A nanobody series against a streptococcal PTS EIIB domain

The target is a PTS EIIB type-3 domain-containing protein from Streptococcus, with this sequence: MTKTIVLACSAGMSTSMLVTKLRKSAETKGYDYHIYAVPTSELPEELAKEDISGIFLGPQVAFQKDTILDLVKDKDIHVEVINMMDYGTMNADKIIEQIKSVVE

The starting binder is a nanobody of 120 residues: QVQLVESGGGLVQAGGSLRLSCAASGFTDSILNMAWYRQAPGKQRELVAAIWIEGSTIYADFVKGRFTISRGNAKNTVYLQMNSLSVEDTAVYYCATLIAIGLDETEEYWGQGTQVTVSS

Here is the predicted structure of the unmutated complex.
């Protein structure tokens, strides 16, 4: 069953590239993930229309983790901040393994 | 091919300040971020601060508002203003950059490092 993974990051070119690298890493490793990014302000709307398995925050929005946990408190959704070192280097293979360890 | 040259390290008394500089040369049109890392003896290298091409910044928790990362006028230079230094800040500080080399590939480039020593 496909697991939906949402990256909650600041919008921008860097986020688009990270999503592309994560999709490629998951595909290569045979992980059946649907991966995309939204700004944190759009999460309520995304939760209403998608069955999300995990929300992964970029470090720039880590301060919003408690607010997001409250937003999903009645749902079975994992919320974590992406490892800062791996985010800074766009180490998609390490980030995908962080995702797997949480949602599987 | 990108080369990074750090400067500004040295010896400073606790409570003092230093400003590190890093200049990137070579193919810099595809820089995604520039960052400062540090490594103390016997410890793993750790991120201190990064600034992304879009202008956003991240800081490690231990910075606690004491350090500020900024870019120079040409956007291929990055600075780290380090205030209220303590002995725990003693380390080699490395400049690094992440470069896009295609639609889904990146490369890291690292400077040779500059020593920061904080005396008590």
């Amino acid at each position: 069953m496909t697991k939906t993974i949402v990256l909650a990051c600041s919008a921008g070119m860097s986020t688009s590239m990270l999503v592309t690298k994560l999709r490629k890493s998951a595909e290569t490793k045979g992980y059946d993930y649907h991966i995309y990014a939204v700004p944190t302000s759009e999460l309520p709307e995304e939760l209403a229309k998608e069955d999300i398995s995990g929300i992964f925050l970029g470090p720039q929005v880590a301060f919003q983790k408690d607010t997001i946990l409250d937003l999903v408190k009645d749902k079975d959704i994992h919320v974590e901040v992406i490892n800062m070192m791996d985010y800074g280097t766009m180490n998609a293979d390490k980030i995908i393994e962080q995702i797997k360890s949480v949602v599987e | 091919q990108v080369q990074l040259v750090e400067s500004g390290g040295g010896l400073v008394q606790a409570g003092g300040s230093l400003r590190l500089s890093c200049a990137a040369s070579g193919f810099t049109d595809s820089i995604l971020n520039m960052a400062w890392y540090r490594q103390a003896p016997g410890k793993q290298r750790e991120l201190v601060a990064a600034i992304w091409i879009e202008g956003s910044t991240i800081y490690a928790d231990f910075v606690k508002g004491r350090f500020t990362i900024s870019r120079g006028n040409a956007k291929n230079t990055v600075y780290l203003q380090m205030n209220s230094l303590s002995v725990e800040d003693t380390a080699v500080y490395y400049c690094a950059t992440l470069i896009a080399i295609g639609l889904d590939e990146t490369e890291e480039y690292w400077g040779q490092g500059t020593q920061v020593t904080v005396s008590s």

The site combines helical residues of the target, including Ser14, Met17, Thr20, Lys21, Lys24, Met84, Met85 and Tyr87 to Thr89, with loop residues such as Pro59, Gln60 and Met90. At the start, the binder's CDR1 meets Gly88 and Met90, while CDR2 covers these along with Ser14, Pro59, Gln60 and Tyr87. CDR3 lies against the stretch from Met17 to Lys24 and against Thr89 and Met90, and the framework rests on Met84 and Met85. Numbering is sequential along each chain and follows no antibody scheme.

All structures and changes in binding described here are computed, and none is measured. Each variant is made from the running best, initially the starting nanobody, and compared with it.

The first variant changes Ile58 to Met in CDR2, and the predicted verdict is strongly stabilizing for binding. Isoleucine sits against the target's Pro59 and Gln60. Methionine keeps Pro59, leaves Gln60 and reaches Met84 and Tyr87, so its longer, flexible chain probably fits a hydrophobic patch that the branched one cannot fill. Met58 is carried forward.

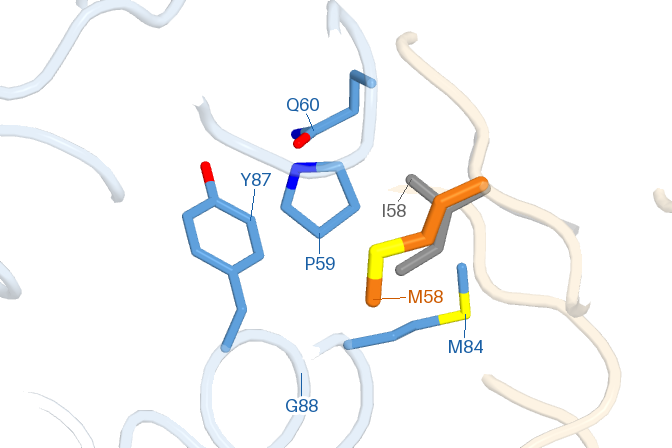
Ile58 to Met, with the old side chain in gray, the new one in orange and the target's Pro59, Gln60, Met84 and Tyr87 in blue. The close-ups each come from a single predicted structure, whose polar contacts are dashed; the text goes by what most predictions agree on, which may be fewer bonds.

The predicted affinity conferred by Glu54 to Tyr, also in CDR2, trails that of the running best by a wide margin. Glutamate hydrogen bonds to the target's Ser14 and to the backbone of Met13 and Ser14. With tyrosine, the binder has no reliable placement. A bulky phenol is presumably a poor substitute for a carboxylate, which is well suited to accepting bonds from backbone amides. Glu54 stays.

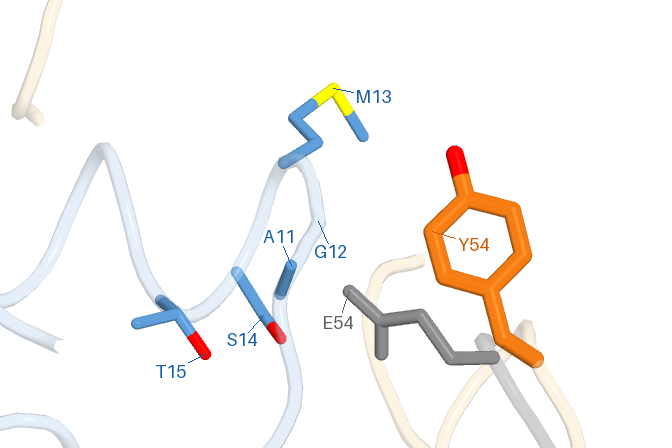
Glu54 to Tyr, laid onto the earlier design's pose beside target residues Ala11 to Thr15.

Carrying Glu105 to Val in CDR3, the modelled complex appears far less stable than the running best. Glutamate only grazes the target's Met17 and Lys21, and the valine variant's pose is uncertain, so the contacts do not explain the loss. Attraction to the lysine or the shape of the loop may be involved. The change is dropped.

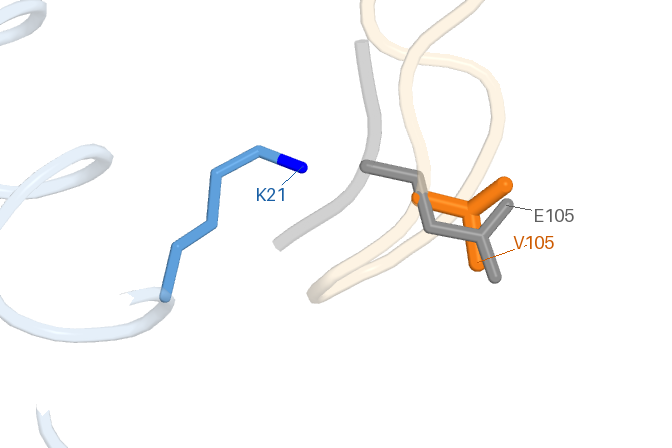
Glu105 to Val beside the target's Lys21.

Glu54 to Leu is expected to weaken binding greatly. Leucine is close to glutamate in size, but its side chain cannot hydrogen bond to the target's Met13 and Ser14, and no dependable pose emerges. Together with the tyrosine result, this suggests that the lost polar bonds matter more than bulk. Glutamate is retained.

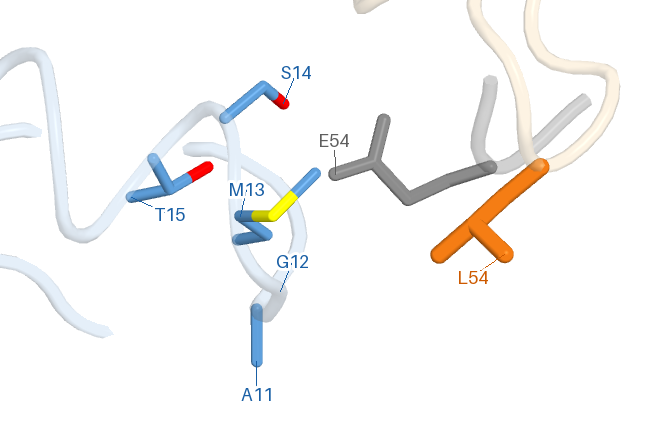
Glu54 to Leu, laid onto the earlier design's pose beside target residues Ala11 to Thr15.

Modelling of Leu98 to Gly in CDR3 places it far below the running best. Leucine lies against the target's Thr89 and Met90, whereas the glycine variant cannot be positioned with confidence. Removing the side chain probably costs a hydrophobic contact and may loosen the base of the loop. Leu98 remains.

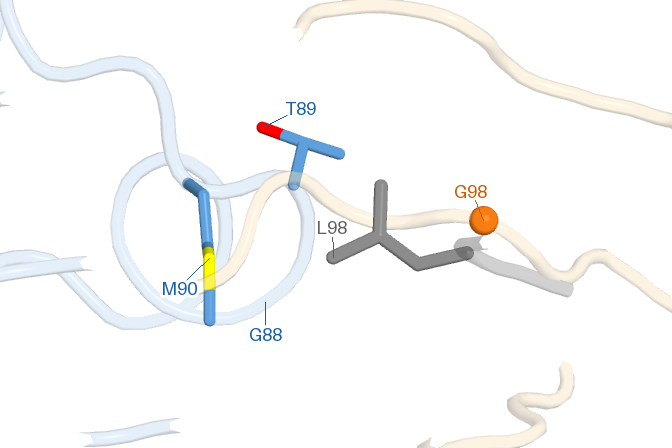
Leu98 to Gly, superimposed on the earlier design's pose near the target's Gly88, Thr89 and Met90.

For the change of Leu98 to His, the computed verdict is strongly destabilizing for binding. Histidine offers bulk where leucine meets the target's Thr89 and Met90, yet the resulting pose is unreliable. Its flat, polar ring seems ill suited to a surface that an aliphatic chain covers well. The running best is unchanged.

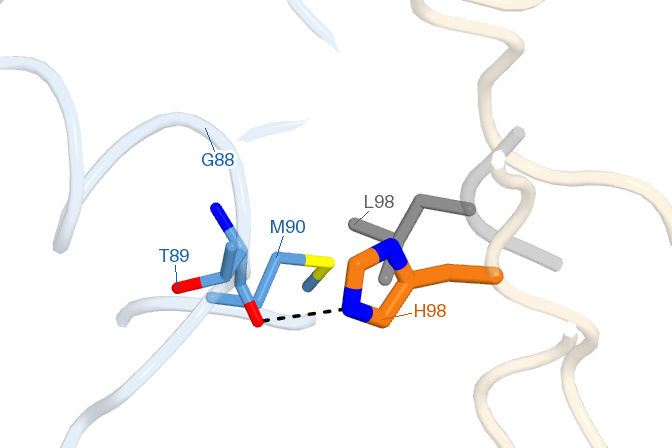
Leu98 to His near the target's Gly88, Thr89 and Met90.

The affinity predicted for Leu32 to Ile in CDR1 falls far short of that of the running best. Leucine touches the target's Ser14 and Met90, and isoleucine keeps only Met90. Elsewhere, the binder's Glu54 loses its bond to the backbone of target Met13, and the binder's Met58 parts from target Tyr87. Moving the branch point toward the backbone apparently disturbs the seating of CDR2 as well. Leu32 is kept.

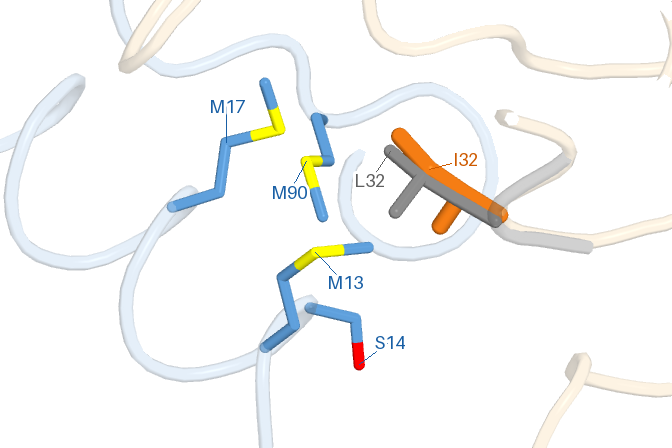
Leu32 to Ile with the target's Met13, Ser14, Met17 and Met90.

With Met58 to Ser, the computed complex appears much less stable than the running best. Methionine spans the target's Pro59, Met84 and Tyr87, while the serine variant yields no trustworthy arrangement. Serine is probably too short and too polar for this patch, and Met58 stays.

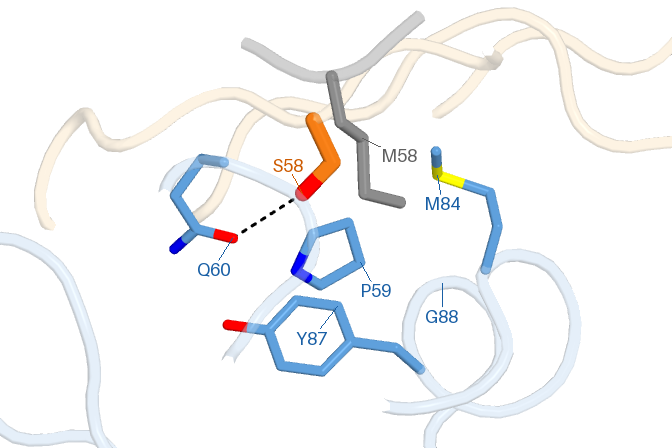
Met58 to Ser with the target's Pro59, Gln60, Met84 and Tyr87.

Gly102 to Ser in CDR3 is expected to leave binding about as it is. Both residues merely skim the target's Met17, which suggests room for a small side chain but little for it to engage. The running best keeps glycine.

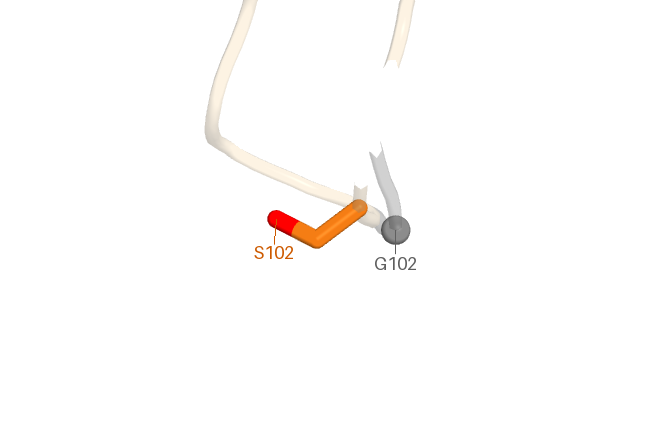
Gly102 to Ser, with no target residue close enough to be drawn.

Prediction places Glu105 to Asp roughly level with the running best. Either acid makes only marginal contact with the target's Met17 and Lys21. The binder's Thr106 gains a hydrogen bond to that lysine, without evident benefit. Set beside the valine result, this hints that charge or polarity matters more here than length. Glu105 is retained.

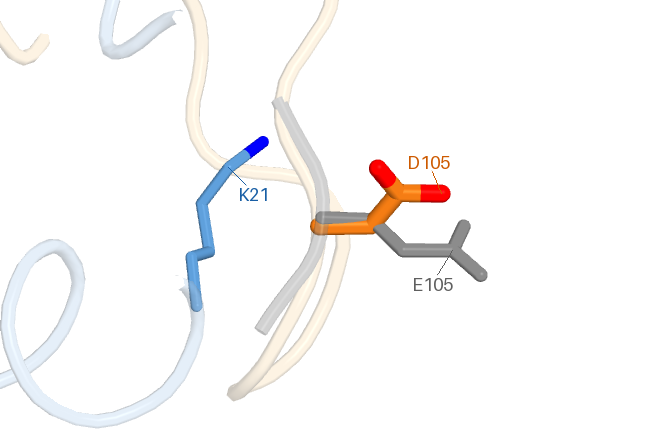
Glu105 to Asp beside the target's Lys21.

The next variant changes Trp52 to Met in CDR2, with a predicted verdict of strongly destabilizing. The indole lies across the target's Ser14, Tyr87, Gly88 and Met90, joining two separate stretches of the chain. With methionine, the binding mode is unresolved. A slender hydrophobic chain probably cannot replace the broad, rigid ring, and Trp52 remains.

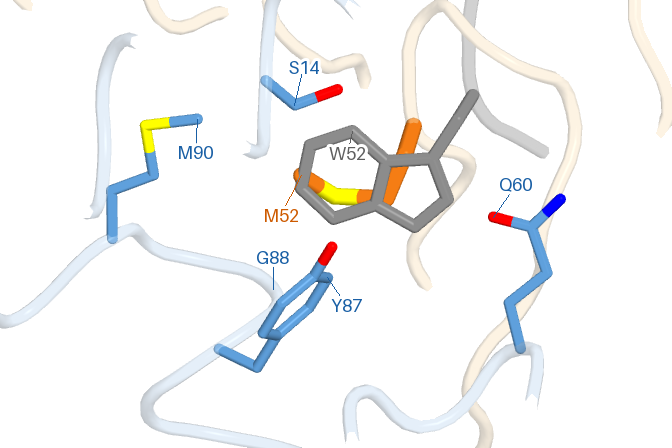
Trp52 to Met among the target's Ser14, Gln60, Tyr87, Gly88 and Met90.

The computed affinity conferred by Leu103 to Asp in CDR3 exceeds that of the running best. Leucine brushes the target's Met17, and aspartate brushes Met17 and Thr20, a difference too small to explain the gain. An acid may be more comfortable in solvent, or may complement a target helix bearing Lys21 and Lys24. Asp103 is carried forward with Met58.

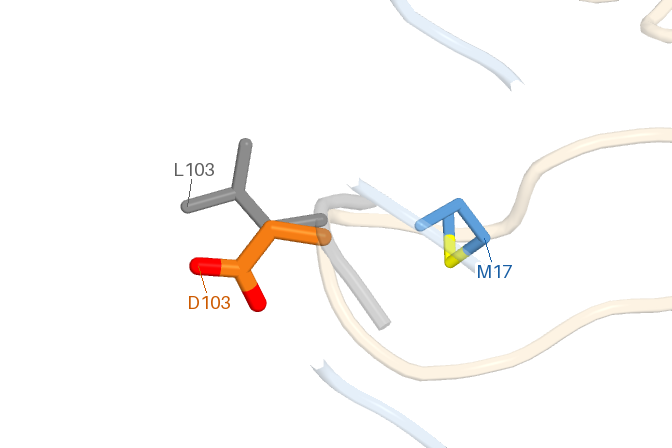
Leu103 to Asp beside the target's Met17.

Carrying Met58 to Ile, a return to the starting residue, the modelled complex appears less stable than the running best. Isoleucine keeps the target's Pro59 but trades Met84 and Tyr87 for Gln60. The binder's Leu32 also loses touch with target Met13 and Ser14, and its Ser56 loses a hydrogen bond to target Gln60. Methionine's reach thus seems to help seat other binder residues too, and it is kept.

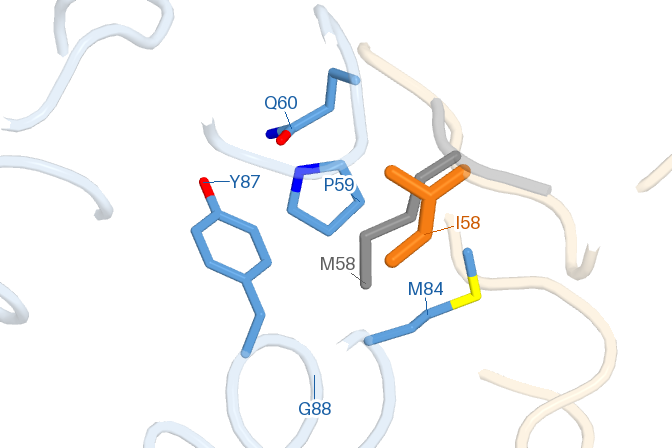
Met58 to Ile with the target's Pro59, Gln60, Met84 and Tyr87.

Leu98 to Phe is expected to weaken binding sharply. Leucine's fit against the target's Thr89 and Met90 gives way to an uncertain pose, although phenylalanine is also hydrophobic. Taken with glycine and histidine, this implies a need for leucine's particular size and shape. The change is set aside.

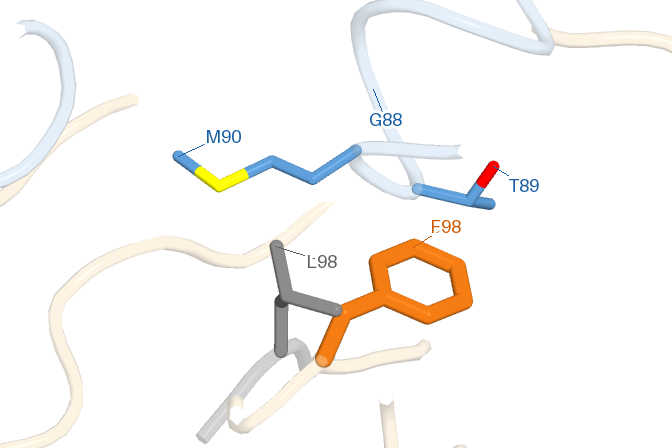
Leu98 to Phe, laid onto the earlier design's pose near the target's Gly88, Thr89 and Met90.

Modelling of Glu108 to Leu in CDR3 places it above the running best. Glutamate rests on the target's Thr89 and leucine hardly reaches it, so direct contact does not account for the improvement. Removing a charge from the edge of a largely nonpolar patch may help. Leu108 joins Met58 and Asp103 in the running best.

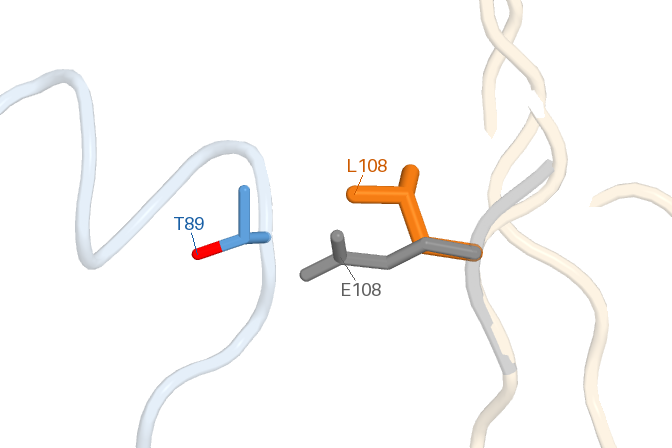
Glu108 to Leu beside the target's Thr89.

Glu54 to Leu, now made on this updated background, receives a computed verdict of strongly destabilizing. Glutamate nestles against the target's Gly12 and Ser14 while hydrogen bonding to Met13 and Ser14. Leucine only skirts Gly12 and Ser14. The binder's Leu32 and Trp52 both lose their packing against target Ser14, although its Met58 gains contact with target Gln60. The carboxylate appears to anchor this side of the interface, and Glu54 stays.

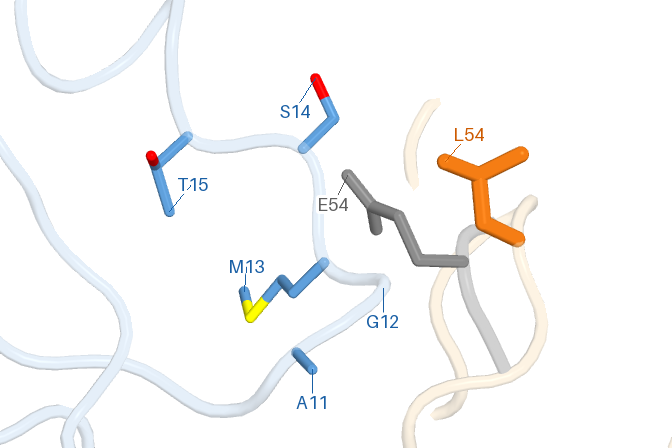
Glu54 to Leu beside target residues Ala11 to Thr15.

The predicted affinity with Trp52 to Leu trails far behind that of the running best. Tryptophan's close fit to the target's Ser14, Tyr87, Gly88 and Met90 shrinks to glancing contact with Ser14, Gln60 and Tyr87. The binder's Leu32 loses target Ser14, and its Glu54 loses both target Gly12 and the bond to the Met13 backbone. A new contact between binder Met58 and target Gln60 does not compensate. As with methionine, the likely cause is the missing breadth of the ring. Trp52 is kept.

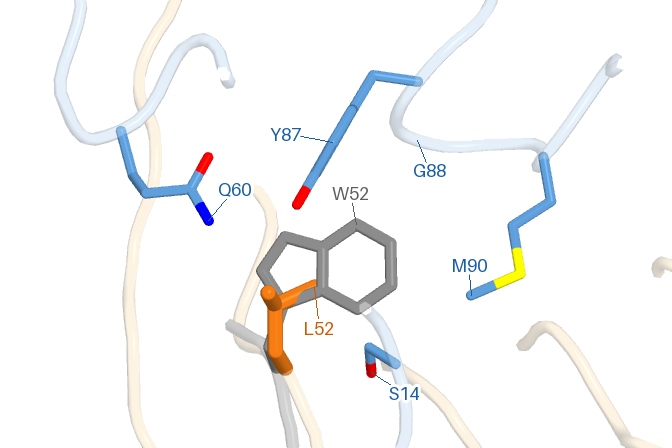
Trp52 to Leu among the target's Ser14, Gln60, Tyr87, Gly88 and Met90.

The best design of the series combines Ile58 to Met, Leu103 to Asp and Glu108 to Leu. It is predicted to bind far better than the start, and its interface is modelled with confidence. Its sequence is: QVQLVESGGGLVQAGGSLRLSCAASGFTDSILNMAWYRQAPGKQRELVAAIWIEGSTMYADFVKGRFTISRGNAKNTVYLQMNSLSVEDTAVYYCATLIAIGDDETELYWGQGTQVTVSS

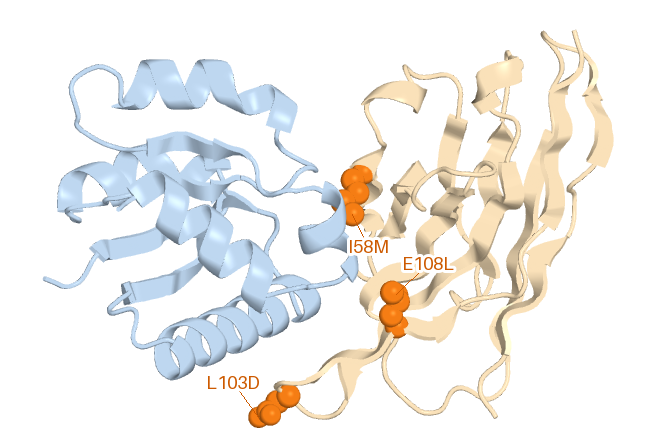
The whole final complex, with the target in pale blue, the binder in pale orange and the side chains that differ from the start as orange spheres.

Against this target, the predictions favor a polar anchor beside closely fitted hydrophobic side chains. The anchor is the binder's Glu54, bonded to the target's Met13 and Ser14. The favored packing comes from a broad tryptophan at 52 across target Ser14, Tyr87, Gly88 and Met90, a long methionine at 58 reaching target Pro59, Met84 and Tyr87, and leucines at 32 and 98 against target Met90.

Other contacts in the final model are untested by any change. The binder's Asn33, Ser56 and Thr106 hydrogen bond to the target's Gly88, Gln60 and Lys21, respectively. Its Asp104 forms a salt bridge with target Lys24, and its framework Tyr37 and Leu47 cover target Met85 and Met84.

At the binder's rim, the predictions favor acids at 103 and 105 and leucine over glutamate at 108, and they accept glycine or serine at 102. They argue against removing the carboxylate at 54 or 105, shortening the side chain at 52 or 58, moving the branch at 32, and placing glycine or a ring at 98. At the packing positions, even an exchange of one hydrophobic residue for another can carry a large predicted cost.